# Mutating a minibinder against a PAS fold-3 domain

The target was the PAS fold-3 domain-containing protein from Methylobacterium oxalidis.

Target sequence: MLLRALNKAVTEAEAKLAALDKSQGIIEFDLDGNILTANANFLAILVYTLADIQGAHHSRFVEVAHRDSAEYADFWAKLRHGEYQSGRYKRVASDGREIWIRASYNPVRDRSGKPCKVVTFATDFFLGSAPAQPLAGEALEQAGCVAIEVAKSLGL

Starting binder sequence: SSRAERVFMVFLKMLNEPNFEENVKQYIRILNKEQKEELKELLKKGETPEEKEKMKEVLKLLQ

Predicted structure:
Amino acid sequence: MLLRALNKAVTEAEAKLAALDKSQGIIEFDLDGNILTANANFLAILVYTLADIQGAHHSRFVEVAHRDSAEYADFWAKLRHGEYQSGRYKRVASDGREIWIRASYNPVRDRSGKPCKVVTFATDFFLGSAPAQPLAGEALEQAGCVAIEVAKSLGL
Amino acid sequence: SSRAERVFMVFLKMLNEPNFEENVKQYIRILNKEQKEELKELLKKGETPEEKEKMKEVLKLLQ
């Protein structure tokens, strides 16, 4: 009876993670910021292969000027202490392009209650698709420009 | 760049990795129908014979 309940709970958790895997970028780090694993969704967002980032540090995705900042050190200090971080983040793709993501960095605790790793869920919320219905030529060009300016003003 | 374009660029970077076909399947399953159609068009743009051969394998997986 107890063993069946545990098996059911594990199966449901696995099903939920499989659902998220299809829709979310998922990347895991140790508490020092080293990459443990990443799913296809995350890798596609920043255009990396797993081989590119295997053994690399989270700073690979961060613009160079920010890597040595007090803000970046504080970001990891908070995660090591078990404080989740969420928001909009500017990241650097494999070809050097800047890509804005919405992400949450979630410390995971072991059985003793101590943080042991960070699970991150991420999406690319920068709009990449046009509407299914085409717009008129000049109107389409103007709408695209406005959307880009709005995205920039929102930090997107 | 679209999600399909990003997936295509990832495929170009991993052409020579072991388990290419198995790894490609992980990316195909996250794409919707419209994105898969866009990817099919991108896959026709392989430049080298090796790229063309690998892209044909992916096209078969996309049906």

All structures and binding outcomes described here were predicted by computation, and none came from an experiment.

## The N-terminus and the contacts near target R97 and D21

The first step, S1P, was predicted to be tolerated, with no real change in binding. Serine at the binder's tip had hydrogen-bonded to target R97, and proline rested against that arginine instead, suggesting that the bond mattered little. The starting design remained the template, the best design so far and the basis for the next step.

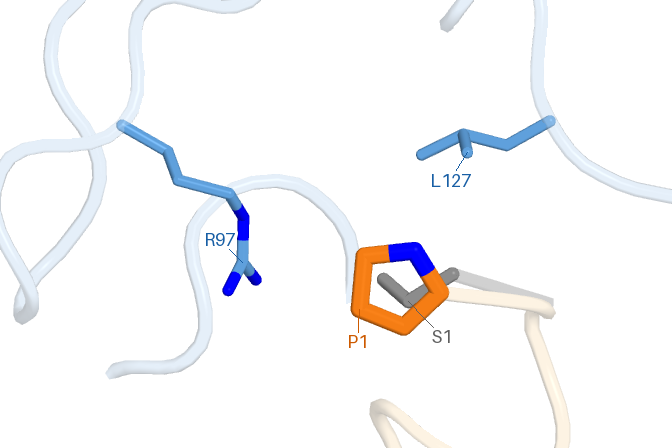
S1P near target R97 and L127, with the old side chain in gray, the new one in orange and target residues in blue. Here and below, any dashes link polar atoms that lie close in one sampled model; the text goes by what most predictions agree on, which may be fewer bonds.

With S1T/R6M/R29Y, predicted binding was much weaker. Threonine kept the hydrogen bond to target R97. Methionine on helix 1 still lay against target A44, I45 and V47, but lacked the arginine's salt bridge to D124 and hydrogen bond to the I45 backbone. On helix 2, tyrosine traded a salt bridge with target D21 for contact with K22. The lost charge pairs were a plausible cause, though no single mutation could be blamed.

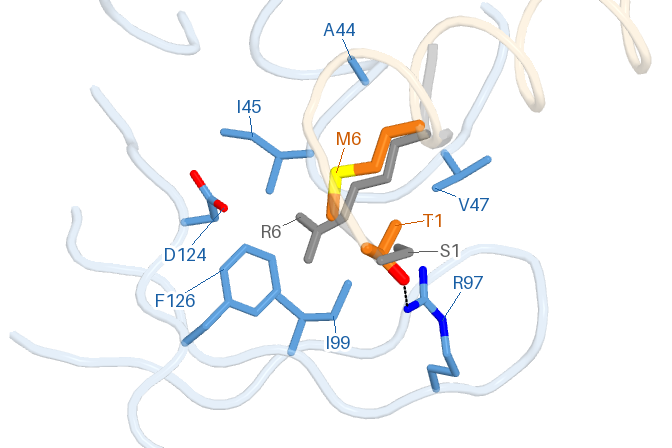
R6M and S1T with target A44, I45, V47, R97 and D124.

Q26L was computed to be unfavorable. The glutamine on helix 2 had only grazed target A40, whereas leucine settled against A40 and N41. The added contact did not explain the loss, and glutamine stayed.

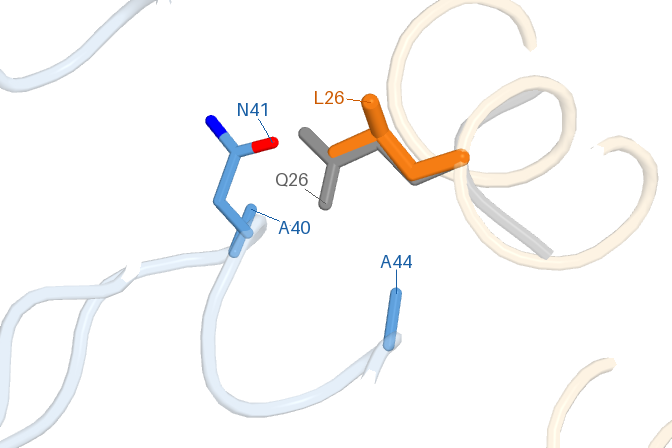
Q26L near target A40, N41 and A44, with the old binder superimposed on the new pose.

## Around target V47, and the binder's C-terminus

Predicted affinity increased with M9K, which became the template. Like methionine, lysine on helix 1 leaned on target V47, as its long aliphatic stem allows. It also put a positive charge near target R97, normally a liability, so the contacts offered no clear reason for the gain.

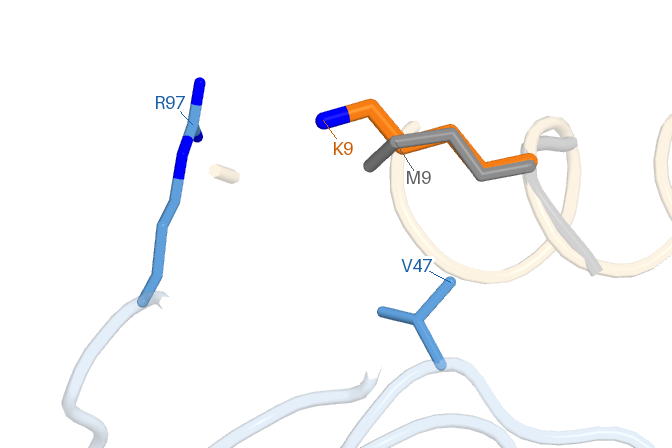
M9K beside target V47 and R97.

V7F/V10A/E17D was predicted to be severely damaging, and the binder could no longer be placed with confidence. In the template, binder V10 had sat against target V47, while V7 only brushed A44 and E17 skimmed T49 and A51. Shrinking V10 may have removed hydrophobic support, but the bulky phenylalanine or shorter aspartate could also have contributed.

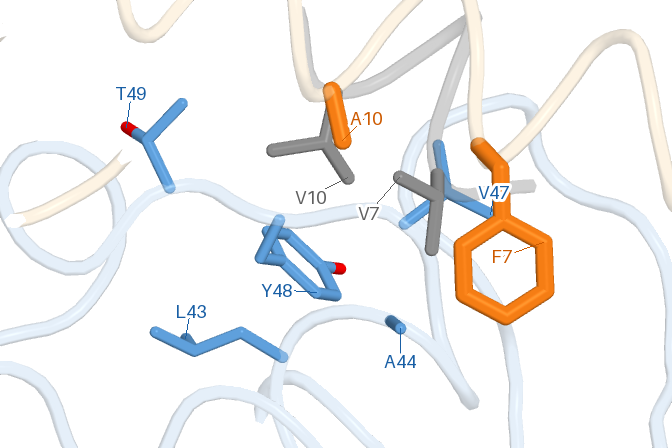
V10A and V7F near target L43, A44, V47, Y48 and T49, with the variant superimposed on the template's pose.

L62I left predicted binding essentially unchanged and was not kept. Neither isomer at this position on helix 4 made lasting contact with the target.

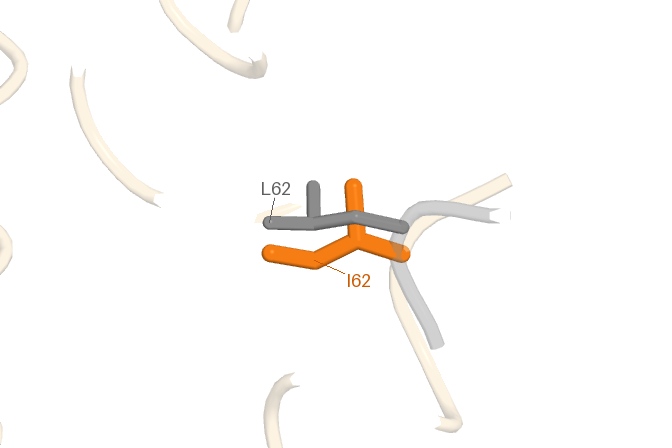
L62I, with no target residue close enough to be drawn.

The calculation strongly disfavored V10L/Y27F/I30K and gave it no reliable pose. In the template, binder V10 had met target V47, Y27 had covered A40 and L43, and I30 had touched A40 and N41. Enlarging the valine, removing the tyrosine's hydroxyl and putting a charge in place of isoleucine all at once left the cause unresolved.

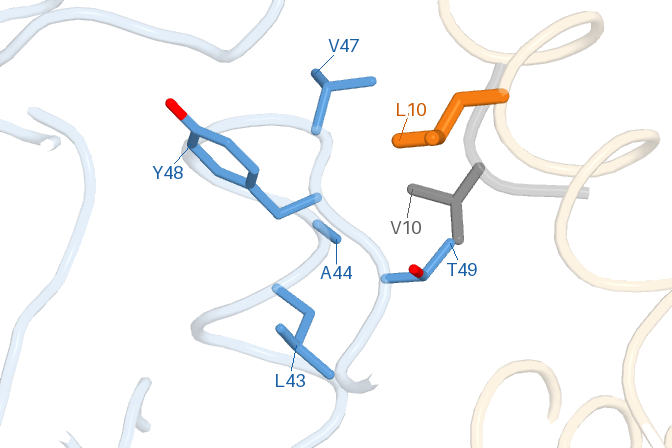
V10L near target L43, A44, V47, Y48 and T49, with the variant superimposed on the template's pose.

For V10Y alone, predicted affinity decreased sharply, again without a trustworthy pose. A large aromatic ring probably could not fit where valine had met target V47. The alanine and leucine variants, though each carried other mutations, were also consistent with a site that needed a side chain of about valine's size.

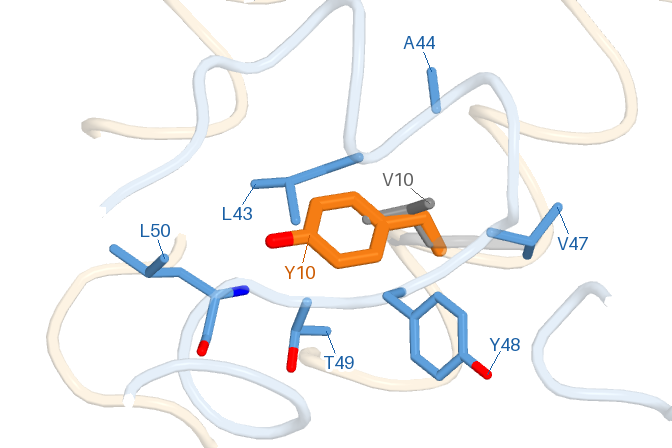
V10Y near target L43, A44, V47 and Y48 through L50, with the variant superimposed on the template's pose.

## The target's A40 to I45 helix and D124

Y27S was computed to be highly unfavorable. The tyrosine on helix 2 had spread over target A40 and L43, while serine hardly reached A40. The small polar side chain presumably left this nonpolar patch uncovered.

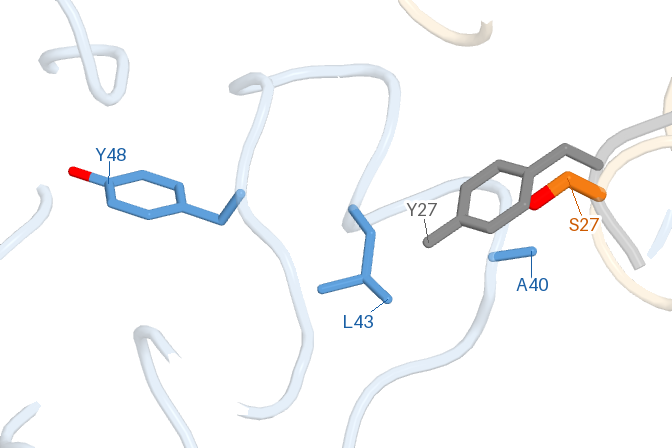
Y27S facing target A40, L43 and Y48.

Predicted binding was weaker with R6K. Lysine preserved the salt bridge to target D124 and the contacts with A44 and V47, but lost I45, including the backbone hydrogen bond. Binder K9 also came away from target V47. Charge alone appeared insufficient: arginine's broad guanidinium group could engage a carboxylate and a backbone carbonyl together, which neither lysine nor the earlier methionine had done.

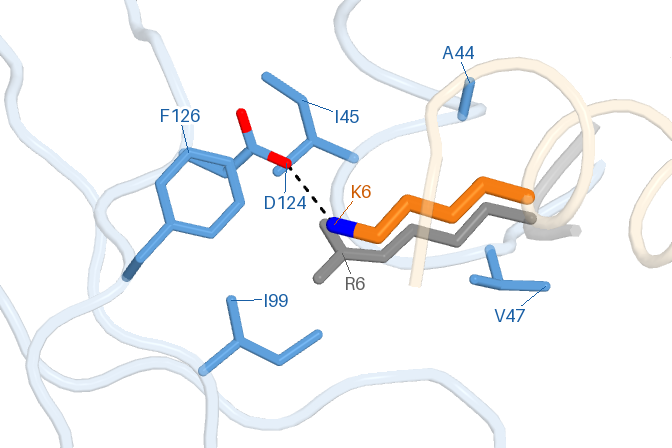
R6K among target A44, I45, V47, I99, D124 and F126.

Y27L was predicted to be very damaging. Leucine held on to target A40 but not L43, and a new salt bridge between binder R3 and target D124 did not compensate. Since serine had also lost L43, the position seemed to need tyrosine's reach as well as a nonpolar surface. Phenylalanine had appeared only in a triple mutant, so the hydroxyl's role remained open.

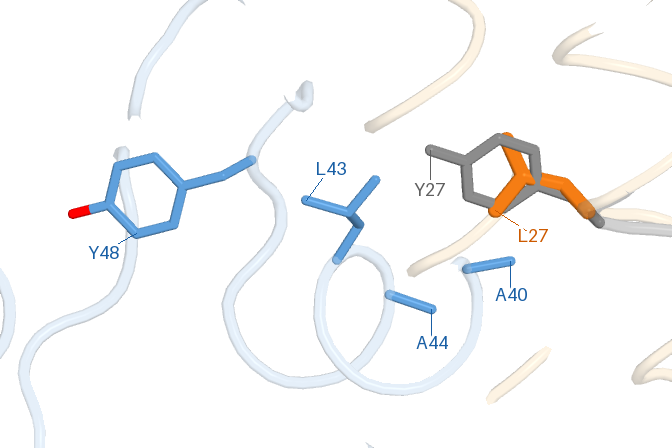
Y27L facing target A40, L43, A44 and Y48.

R3M was favored by the calculation and joined M9K in the template. Arginine near the start of helix 1 had made only glancing contact with target N41 and D124, whereas methionine nestled against A44. A flexible nonpolar side chain probably suited that alanine's methyl group better than a loosely engaged charge.

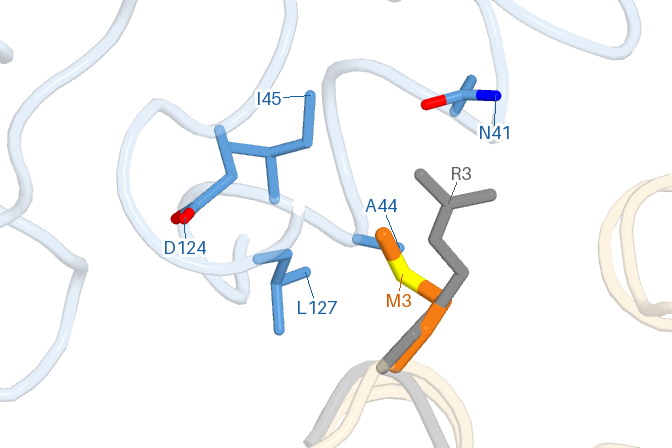
R3M near target N41, A44, I45, D124 and L127.

## The binder's loops, target T49 and the sides of the interface

L15I/N23Q/G46P was predicted to be advantageous, and all three mutations entered the template. Binder loop positions 15 and 46 had no persistent target contact before or after, and the longer glutamine on helix 2 just reached target L50. These contacts explained little. An effect on the binder's own shape, such as proline stiffening a loop, was possible, but no mutation could be credited individually.

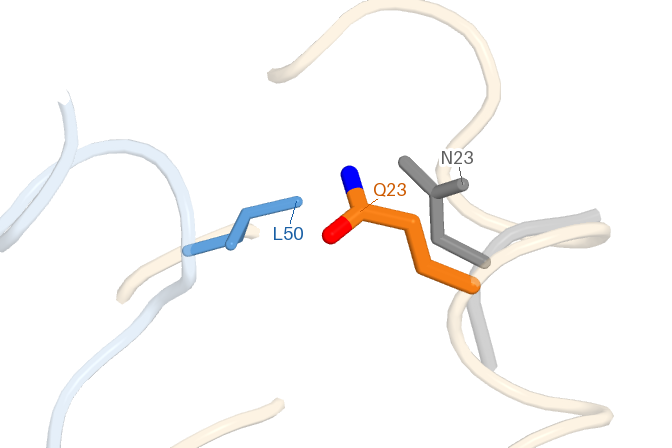
N23Q beside target L50.

Predicted affinity decreased steeply with K13H. Lysine on helix 1 had lain along target T49 and formed a salt bridge with D52. Histidine, shorter and mostly neutral, only grazed target V47, T49 and S94. The position probably needed both length and positive charge to pair with the aspartate.

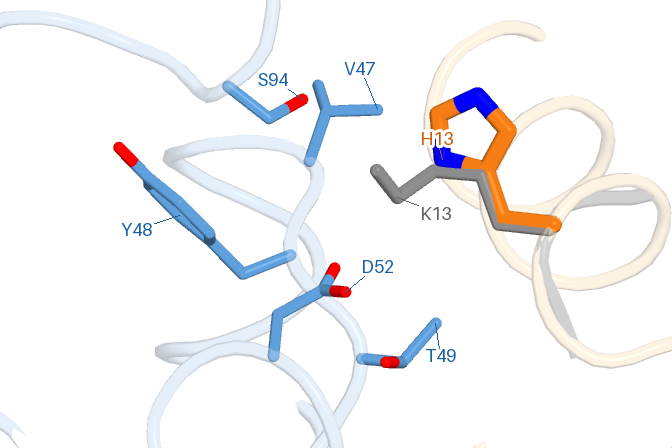
K13H near target V47, Y48, T49, D52 and S94.

Next door, M14H made predicted binding far weaker. Both side chains touched target T49, and the variant even gained contacts from binder M3 to target I45 and from binder K13 to target V47. The contacts therefore did not account for the drop, although a rigid polar ring may have fitted less well than flexible methionine.

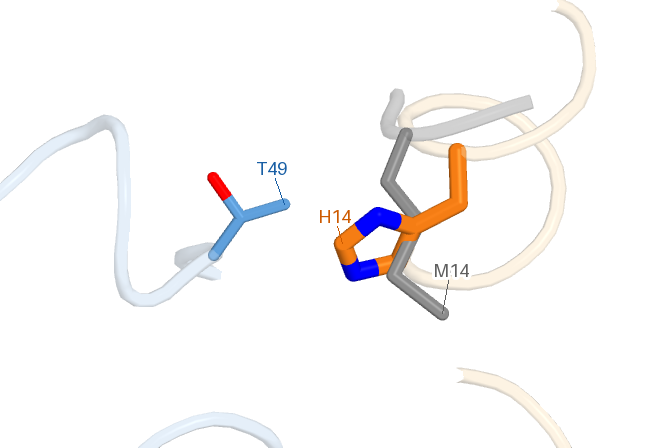
M14H beside target T49.

K9A was predicted to be tolerated, with binding about level, and the template kept its lysine. Alanine gave up most of the contact with target V47 but also removed the positive charge near R97. These effects may have canceled, or the earlier gain may have owed more to losing methionine than to adding lysine.

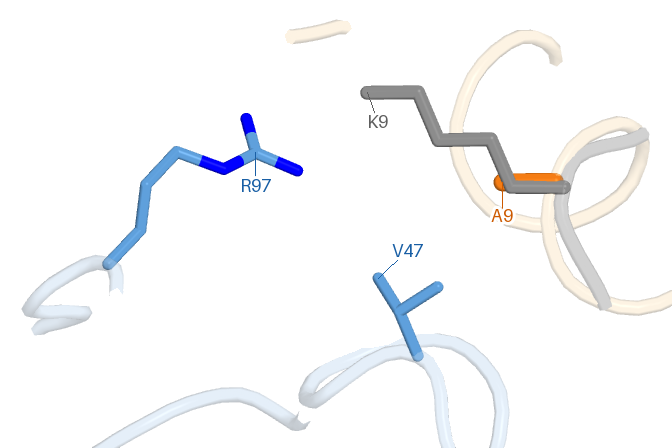
K9A beside target V47 and R97.

I30Y was disfavored by the calculation. Isoleucine on helix 2 had rested on target N41, while tyrosine lay against D21, K22 and A40 and hydrogen-bonded to D21. Losing N41 may have mattered, but the new contacts gave no obvious reason for the decline.

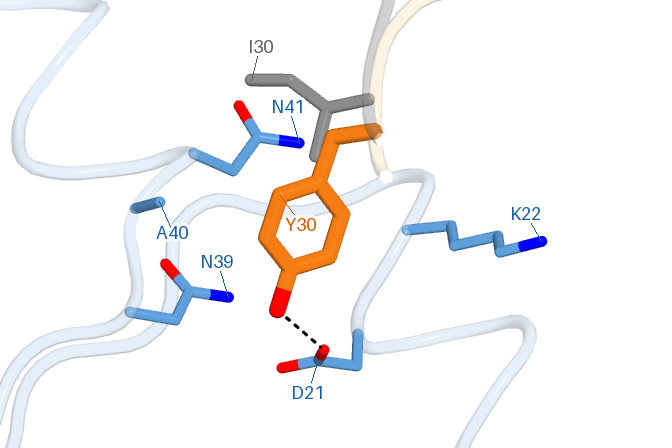
I30Y among target D21, K22, N39, A40 and N41.

## What this target wants

The best design carried R3M/M9K/L15I/N23Q/G46P. Its predicted binding was much stronger than that of the starting design, and its interface was modelled with confidence.

Final binder sequence: SSMAERVFKVFLKMINEPNFEEQVKQYIRILNKEQKEELKELLKKPETPEEKEKMKEVLKLLQ

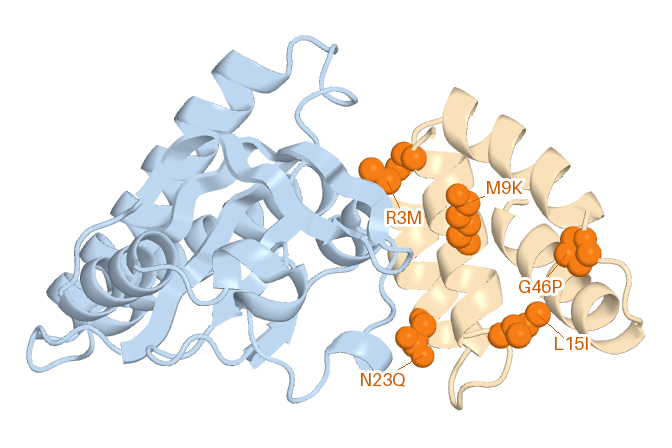
The final complex, with the target in pale blue, the binder in pale orange and side chains that differ from the start as orange spheres.

The predictions favored a binder whose first two helices covered the target's nonpolar stretch from A40 to V47. That called for a compact valine at binder position 10 against target V47, and a large tyrosine at 27 across A40, L43 and A44. Methionines were preferred at binder position 3, against target A44 and L127, and at 14, against T49. Isoleucine at 30, beside target N41, did better than tyrosine.

Around this patch, the calculation favored long positive side chains paired with target aspartates: arginine at binder position 6, reaching both D124 and the I45 backbone, and lysine at 13, reaching D52. Binder R29 paired with target D21 as well, though its contribution was never isolated. Position 9 accepted lysine or alanine, and positions 1 and 62 tolerated the substitutions tried.

The predictions argued against a bulky ring at binder position 10, smaller side chains at 27, histidine at 13 or 14, and lysine at 6. They also argued against adding contact for its own sake, since leucine at 26 and tyrosine at 30 each touched more of the target yet were predicted to bind less well.